The target is an (S)-ureidoglycine aminohydrolase cupin domain-containing protein from Microbacteriaceae.

Target sequence: MSELLPAGTNAAVRATETGIELEAVPTADVVAGDPRQGIAELGTIGDCEAGIWELREGTTTDTEVDELFVVLSGGATIELLDGPGVEAGTVFEVAAGDVMRLVAGTRTKWTVPDHIRKVYLSEQ

Starting nanobody, numbered sequentially: EVQLVESGGGLVQAGGSLRLSCAASGSIGNIRQMGWYRQAPGKQRVVVASIIRRDRIYYSNSVKGRFTISRDNAKNTVYLQMNSLKPEDTAVYYCWLKRSPHFNYWGQGTQVTVSS

Co-folded model of the target and the binder:
Amino acid sequence: MSELLPAGTNAAVRATETGIELEAVPTADVVAGDPRQGIAELGTIGDCEAGIWELREGTTTDTEVDELFVVLSGGATIELLDGPGVEAGTVFEVAAGDVMRLVAGTRTKWTVPDHIRKVYLSEQ
Amino acid sequence: EVQLVESGGGLVQAGGSLRLSCAASGSIGNIRQMGWYRQAPGKQRVVVASIIRRDRIYYSNSVKGRFTISRDNAKNTVYLQMNSLKPEDTAVYYCWLKRSPHFNYWGQGTQVTVSS
């Protein structure tokens, strides 16, 4: 199908150079700008899915899933708005090489000055 | 594409109950989260309740003990049982679904009005 690294194969991709089709973020999730996003699916390991995600310039909100990600390029400011155990107003600035955990149910605001591209692993 | 169809909204007296339903169809695959948000006049859309995979459930503090979220996996339908309704619960209620970690889908909303 569209998975770049399907389960049961030995393969590699260059995630920093993988082409990703972008589409508009739903209006209900946009705070500012005209952000666009896209995913290239990598594959699954156990109950987790892996992919490459890109978000372009703008400010968006989201309700997160359990996820670990590493930033490949660009960056973002991520503000925690609400959620289990969240101190509202906590801010993370992430850039290439940073690894971050997102906890399911956390409401976040992402401010992206140019783009952010990340590899993520999240529960299906 | 994913389609979400809400039903069950309406006018109810304070202290009463309503049950909202939301059926998901289309290219839904493996649903990551389903839930309900609401938006009161002049306010931002906020989470009410959600079901995260493996039946982990989140409720906002304002509805805990009064609202119950549930789902029927065979029908890809999520329900919100709203008991002990208060005028403060008056809002448009939106069904919400996350199919992948980054792709959200929203229903068109159903009005709930709680009169005193």

All structures and binding effects described here are computed predictions, not measurements.

## Mutant 1: R53A, R54S, N104L

In the binder's CDR2, R53 hydrogen-bonds to the backbone of target D47 and Q124, and R54 forms a salt bridge with D47. CDR3 residue N104 hydrogen-bonds to target D29 and D62. Replacing all three brings a large predicted loss, with no reliable binding mode. Each substitution removes polar contacts with an acidic surface, so any could be responsible.

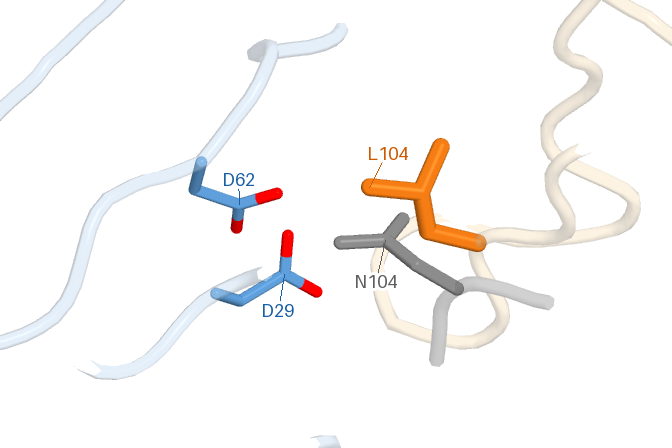
N104L beside target D29 and D62, with the old side chain gray, the new one orange and target residues blue. Throughout, dashed lines are the polar contacts of just the one model drawn; the text counts only contacts that most of the models share.

## Mutant 2: R54G, P101L

Binder R54 pairs with target D47, while P101 in CDR3 rests against target E49 and Y120. Predicted affinity decreases. L101 lies against target E67 and Y120, but G54 makes no lasting contact. The missing salt bridge or a reshaped CDR3 may be the cause.

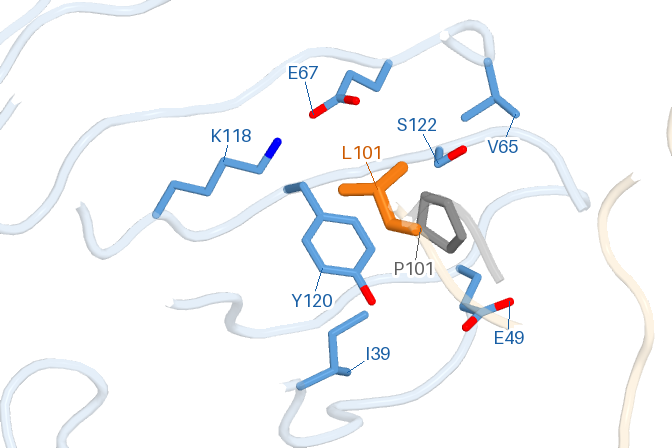
P101L among target residues including E49, E67 and Y120.

## Mutant 3: I52T, P101I, H102G

Binder I52 in CDR2 contacts target A104, and P101 contacts E49 and Y120. Binder H102 lies against target I39, W53 and Y120, with a backbone hydrogen bond to Q37. The result is a predicted gain, and this mutant becomes the parent sequence.

I101 now meets target W53 and Y120, G102 keeps the backbone bond, and T52 only grazes A104. Removing the histidine plausibly lets isoleucine take over the aromatic patch, though no substitution is tested alone.

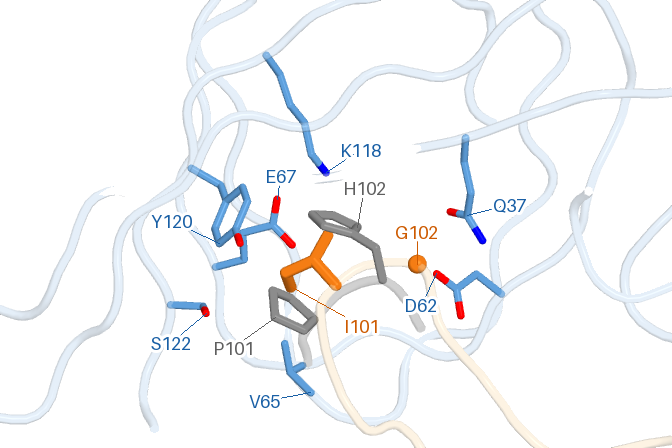
P101I and H102G near target Q37, V65, E67 and Y120.

## Mutant 4: S50R, S100T, F103L

Binder S50 in CDR2 skims target T63 and G105. In CDR3, S100 skims target I39, and F103 covers E23, Q37, G38 and I39. Predicted affinity falls. T100 gains packing on I39 and a hydrogen bond to target E49, but R50 adds little and L103 retains only faint contact. Losing the broad phenyl ring may outweigh what threonine adds.

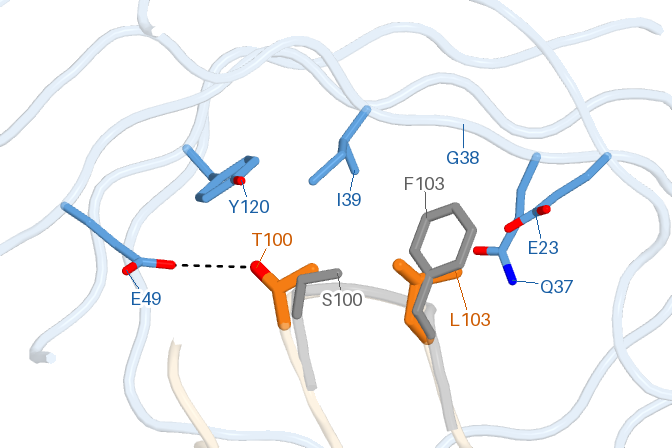
F103L and S100T with target E23, Q37, G38, I39 and E49.

## Mutant 5: R56H, Y58M, F103N

In CDR2, R56 forms a salt bridge with target D66, and Y58 hydrogen-bonds to target D82 and the G83 backbone while lying against P84 and G105. Binder F103 covers target E23 and Q37 through I39. This combination gives a predicted loss. All three new side chains hardly reach the target, so the cost could come from lost charge pairing, lost aromatic packing or both.

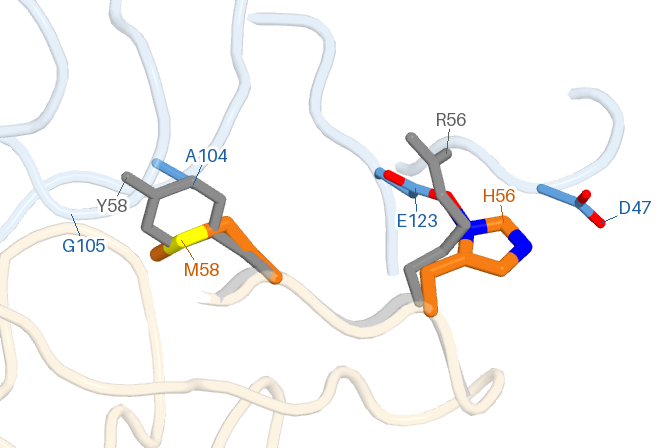
Y58M and R56H near target D47, A104, G105 and E123, with the old binder superimposed on the new pose.

## Mutant 6: T52D

Binder T52 has only a glancing contact with target A104. With aspartate there, predicted affinity decreases. D52 finds no stable partner, and binder Y37 and V47 lose contacts with target R107. An unpaired carboxylate may be unwelcome near this acidic surface.

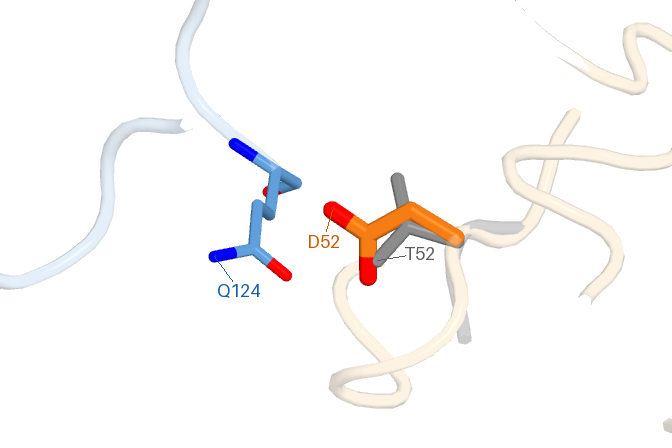
T52D near target Q124, with the old binder superimposed on the new pose.

## Mutant 7: I101R

Binder I101 sits against target W53 and Y120. Arginine produces a predicted loss, although it keeps both contacts and adds salt bridges to target D62, E64 and E67. It also comes close to the positive charge of target K118. That repulsion, together with the cost of burying a charged group, may outweigh the new ion pairs.

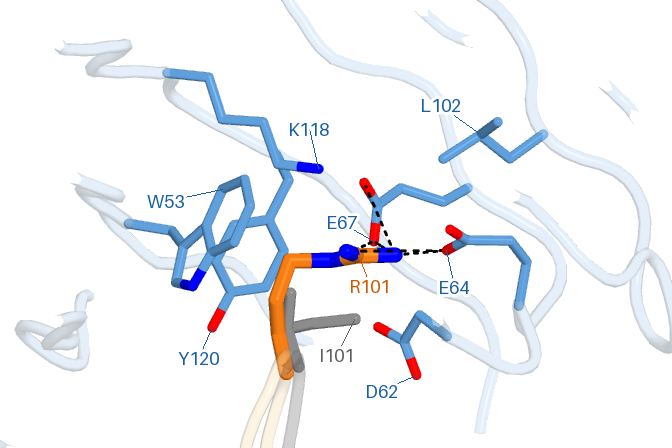
I101R among target W53, D62, E64, E67, K118 and Y120.

## Mutant 8: G102S, N104Y

Binder G102 bonds through its backbone to target Q37, and N104 bonds to target D29 and D62. Predicted affinity drops sharply, and the complex cannot be placed with confidence. Tyrosine may be too bulky to bridge the aspartates as the small amide does, though serine could also disturb the loop.

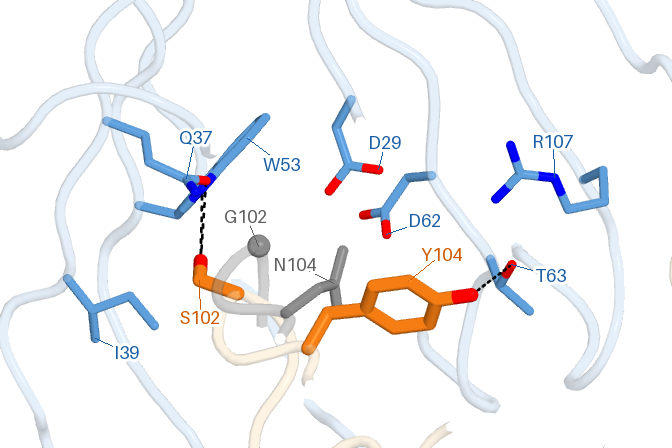
N104Y and G102S near target D29, Q37, W53 and D62.

## Mutant 9: Q33L, I101V, G102P

CDR1 residue Q33 hydrogen-bonds to the backbone of target E64 and touches V65. Binder I101 contacts target W53 and Y120, and G102 bonds to Q37. A predicted loss follows.

L33 keeps only the V65 contact, and the shorter V101 leaves the aromatic pair. P102 touches target Q37 and I39 but loses the hydrogen bond, consistent with proline's lack of a backbone NH. The CDR3 changes are plausible causes but are not isolated.

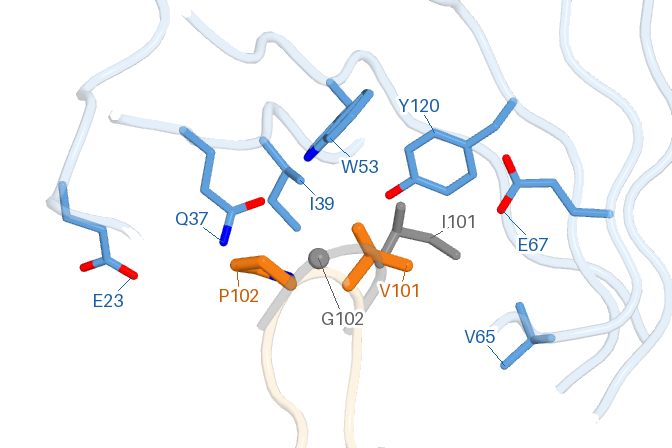
I101V and G102P near target Q37, I39, W53 and Y120.

## Mutant 10: Y58L, N104R

Binder Y58 engages target D82 through P84 and G105, while N104 links target D29 and D62. The predicted loss is large, leaving no dependable pose. Arginine complements the aspartates in charge, but it may be too long for the space asparagine occupies. A contribution from Y58L cannot be excluded.

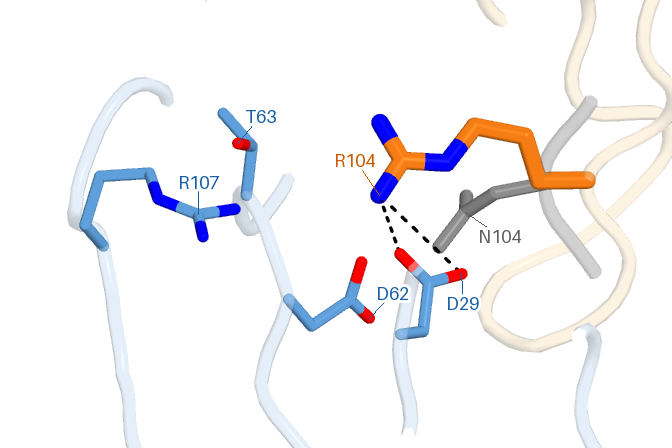
N104R with target D29, D62, T63 and R107.

## Mutant 11: R53L, G102D

In the parent sequence, R53 lies against target Q124, and G102 makes its backbone bond to Q37. Predicted affinity decreases greatly. Both contacts survive, and D102 also touches target W53, but binder F103 loses its packing on Q37 and G38. The aspartate may displace the loop, and both substitutions make the binder more negative against an acidic target.

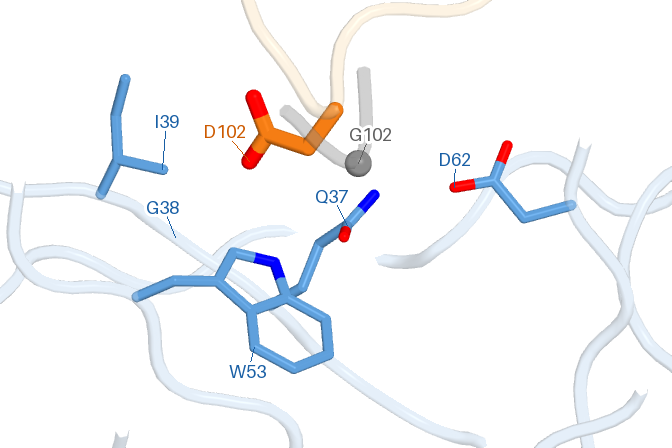
G102D beside target Q37, G38, I39, W53 and D62.

## Mutant 12: Q33E

Binder Q33 hydrogen-bonds to the target's E64 backbone and rests on V65. Predicted affinity increases, and the substitution joins the parent sequence.

E33 loses the hydrogen bond and only brushes V65. Elsewhere, binder Y37 and V47 leave target R107 and pack against T63 and G105 respectively, while T52 reaches Q124. The glutamate's own contacts do not explain the gain, which may reflect a small resettling of the binder.

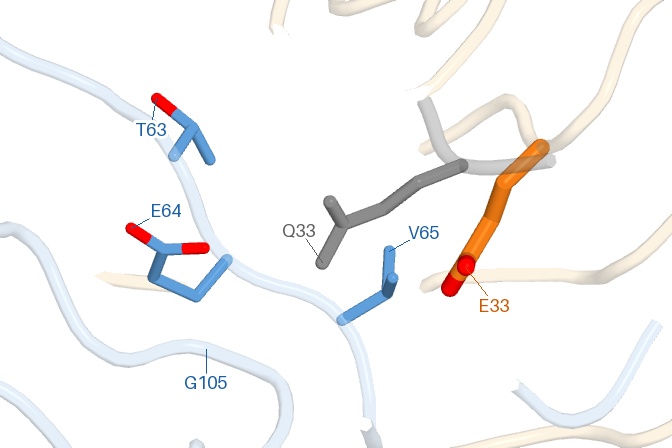
Q33E near target T63, E64, V65 and G105.

## Mutant 13: R32I, G102N, N104Y

CDR1 residue R32 forms a salt bridge with target E49, touches V65, and hydrogen-bonds to S122 and the E123 backbone. Binder G102 bonds to target Q37, and N104 to D29 and D62. The mutant shows a large predicted loss and no credible binding mode. It shares N104Y and the removal of G102 with mutant 8, so the CDR3 changes could suffice without any harm from R32I.

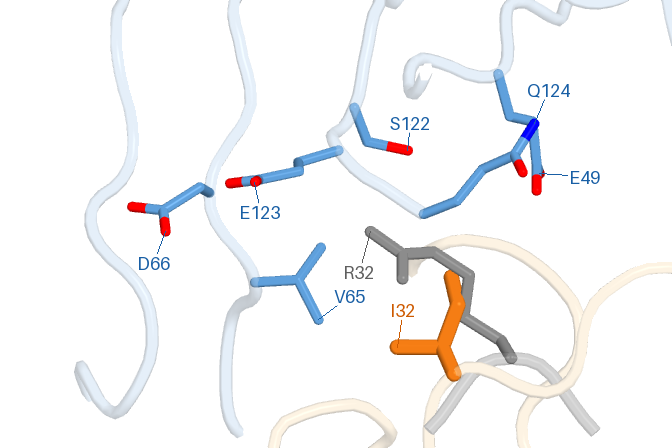
R32I with target E49, V65, S122 and E123.

## Mutant 14: R32L, Y58I

Binder R32 holds its polar network with target E49, S122 and E123, whereas Y58 now only grazes target P84. This pair yields a predicted gain and is carried into the parent sequence.

L32 lies against target Q124, and I58 lightly touches D66 and A104. Binder R53 gains a backbone hydrogen bond to Q124, and R56 packs against the same residue. A closer fit around the end of the target chain may compensate for the lost R32 network, but neither substitution can be credited alone.

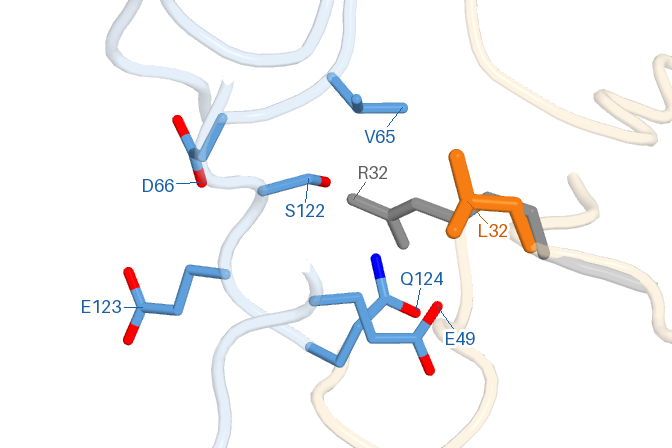
R32L near target E49, S122, E123 and Q124.

## Mutant 15: D55G

Binder D55 in CDR2 makes marginal contact with target Q124. Predicted affinity is essentially unchanged, and the parent sequence stays. G55 has no persistent contact, and neighboring residues trade some interactions around Q124. The aspartate seems to contribute little.

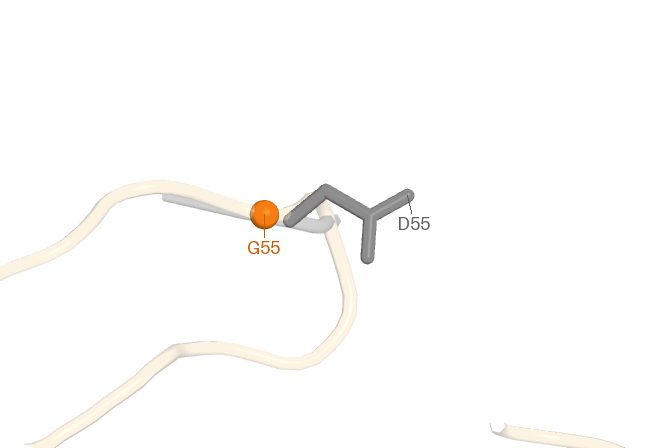
D55G, with no target residue near enough to be drawn.

## Mutant 16: F103L

Binder F103 spans target E23, P26, Q37 and G38. Leucine causes a large predicted loss. It contacts Q37 and I39 instead, and the binder shifts on the target. This isolated substitution suggests that hydrophobicity alone is insufficient and that the site suits a broad, flat ring, in keeping with mutants 4 and 5.

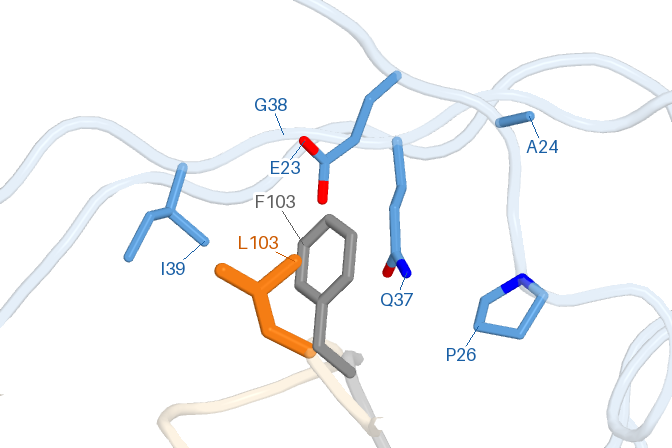
F103L against target E23, P26, Q37, G38 and I39.

## Mutant 17: T52L

Binder T52 now lies against target Q124 and hydrogen-bonds to its backbone. Predicted affinity falls steeply. L52 still touches Q124 but cannot make the side-chain hydrogen bond, and binder R53 loses its backbone bond to Q124 too. In this pose, the position appears to suit a small hydroxyl-bearing residue.

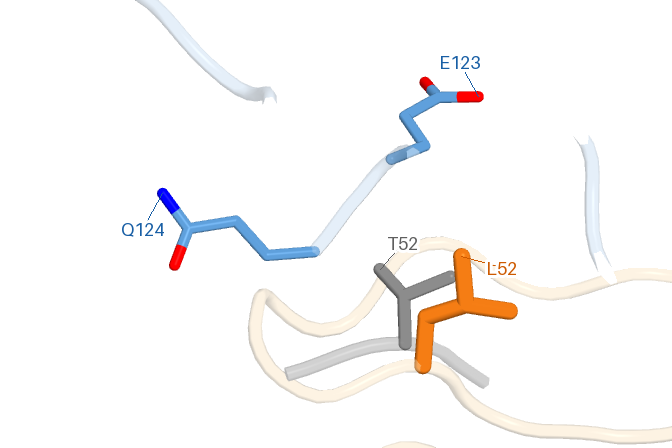
T52L beside target E123 and Q124.

## Mutant 18: T52S, R54T

Binder T52 bonds to the target's Q124 backbone, and R54 lies against target D47 and Q124. There is no appreciable predicted change, so the parent sequence is retained. S52 preserves the hydrogen bond, and T54 adds its own to the same residue's backbone. This supports a role for the hydroxyl at 52 and suggests that arginine at 54 is replaceable here.

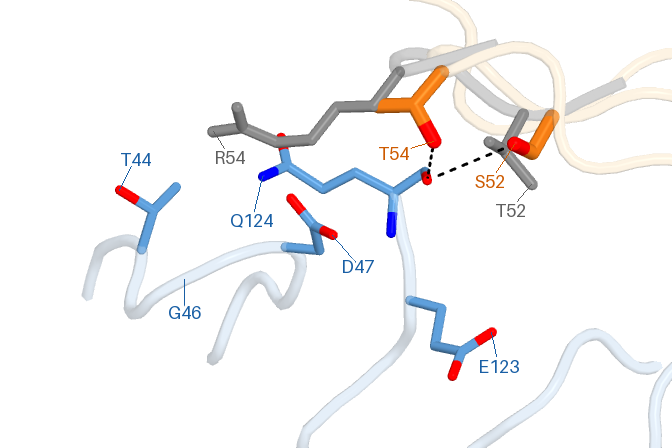
R54T and T52S near target D47, E123 and Q124.

## The resulting design

The best design is mutant 14, which carries R32L, Q33E, I52T, Y58I, P101I and H102G. It has a confidently modelled interface and a large predicted gain over the start.

Final sequence: EVQLVESGGGLVQAGGSLRLSCAASGSIGNILEMGWYRQAPGKQRVVVASITRRDRIIYSNSVKGRFTISRDNAKNTVYLQMNSLKPEDTAVYYCWLKRSIGFNYWGQGTQVTVSS

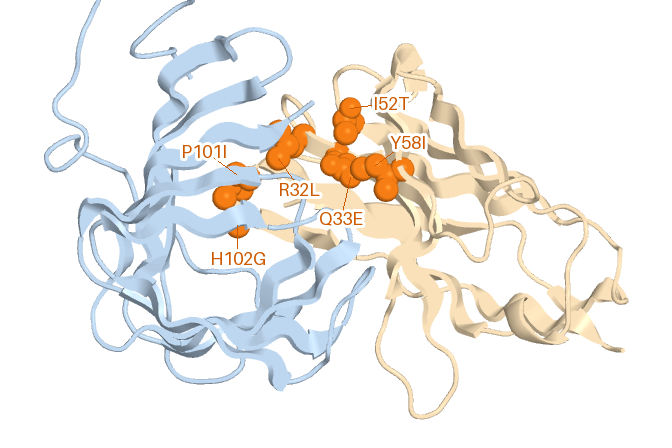
The final complex, with the target pale blue, the binder pale orange and side chains that differ from the start as orange spheres.

## What the target wants

The predictions favor a CDR3 with isoleucine at 101 against target W53 and Y120, glycine at 102 bonding to Q37, and phenylalanine at 103 across E23, P26, Q37 and G38. They also favor asparagine at 104 between target D29 and D62. Every mutant that replaces it loses a reliable pose, though each has other substitutions, and the evidence for G102 likewise comes from combinations.

In CDR2, the predictions favor threonine or serine at 52, bonding to the backbone of target Q124. Because the target sequence may be only one domain, this chain-end contact could differ in the full protein. Binder R53 and R56 pair with target E49 and D66 and appear worth keeping, while 54 and 55 tolerate some change. In CDR1, the favored L32 and E33 rest against target Q124 and V65. Binder K98 and R99 pair with target D62 and E23, and Y37, W96 and W106 pack around T63, but these positions are untested.

The predictions argue against leucine at 103, leucine or aspartate at 52, arginine at 101 and, less directly, any replacement of G102 or N104. Although this surface is acidic, well-fitted packing and hydrogen bonds appear to count for more than additional salt bridges.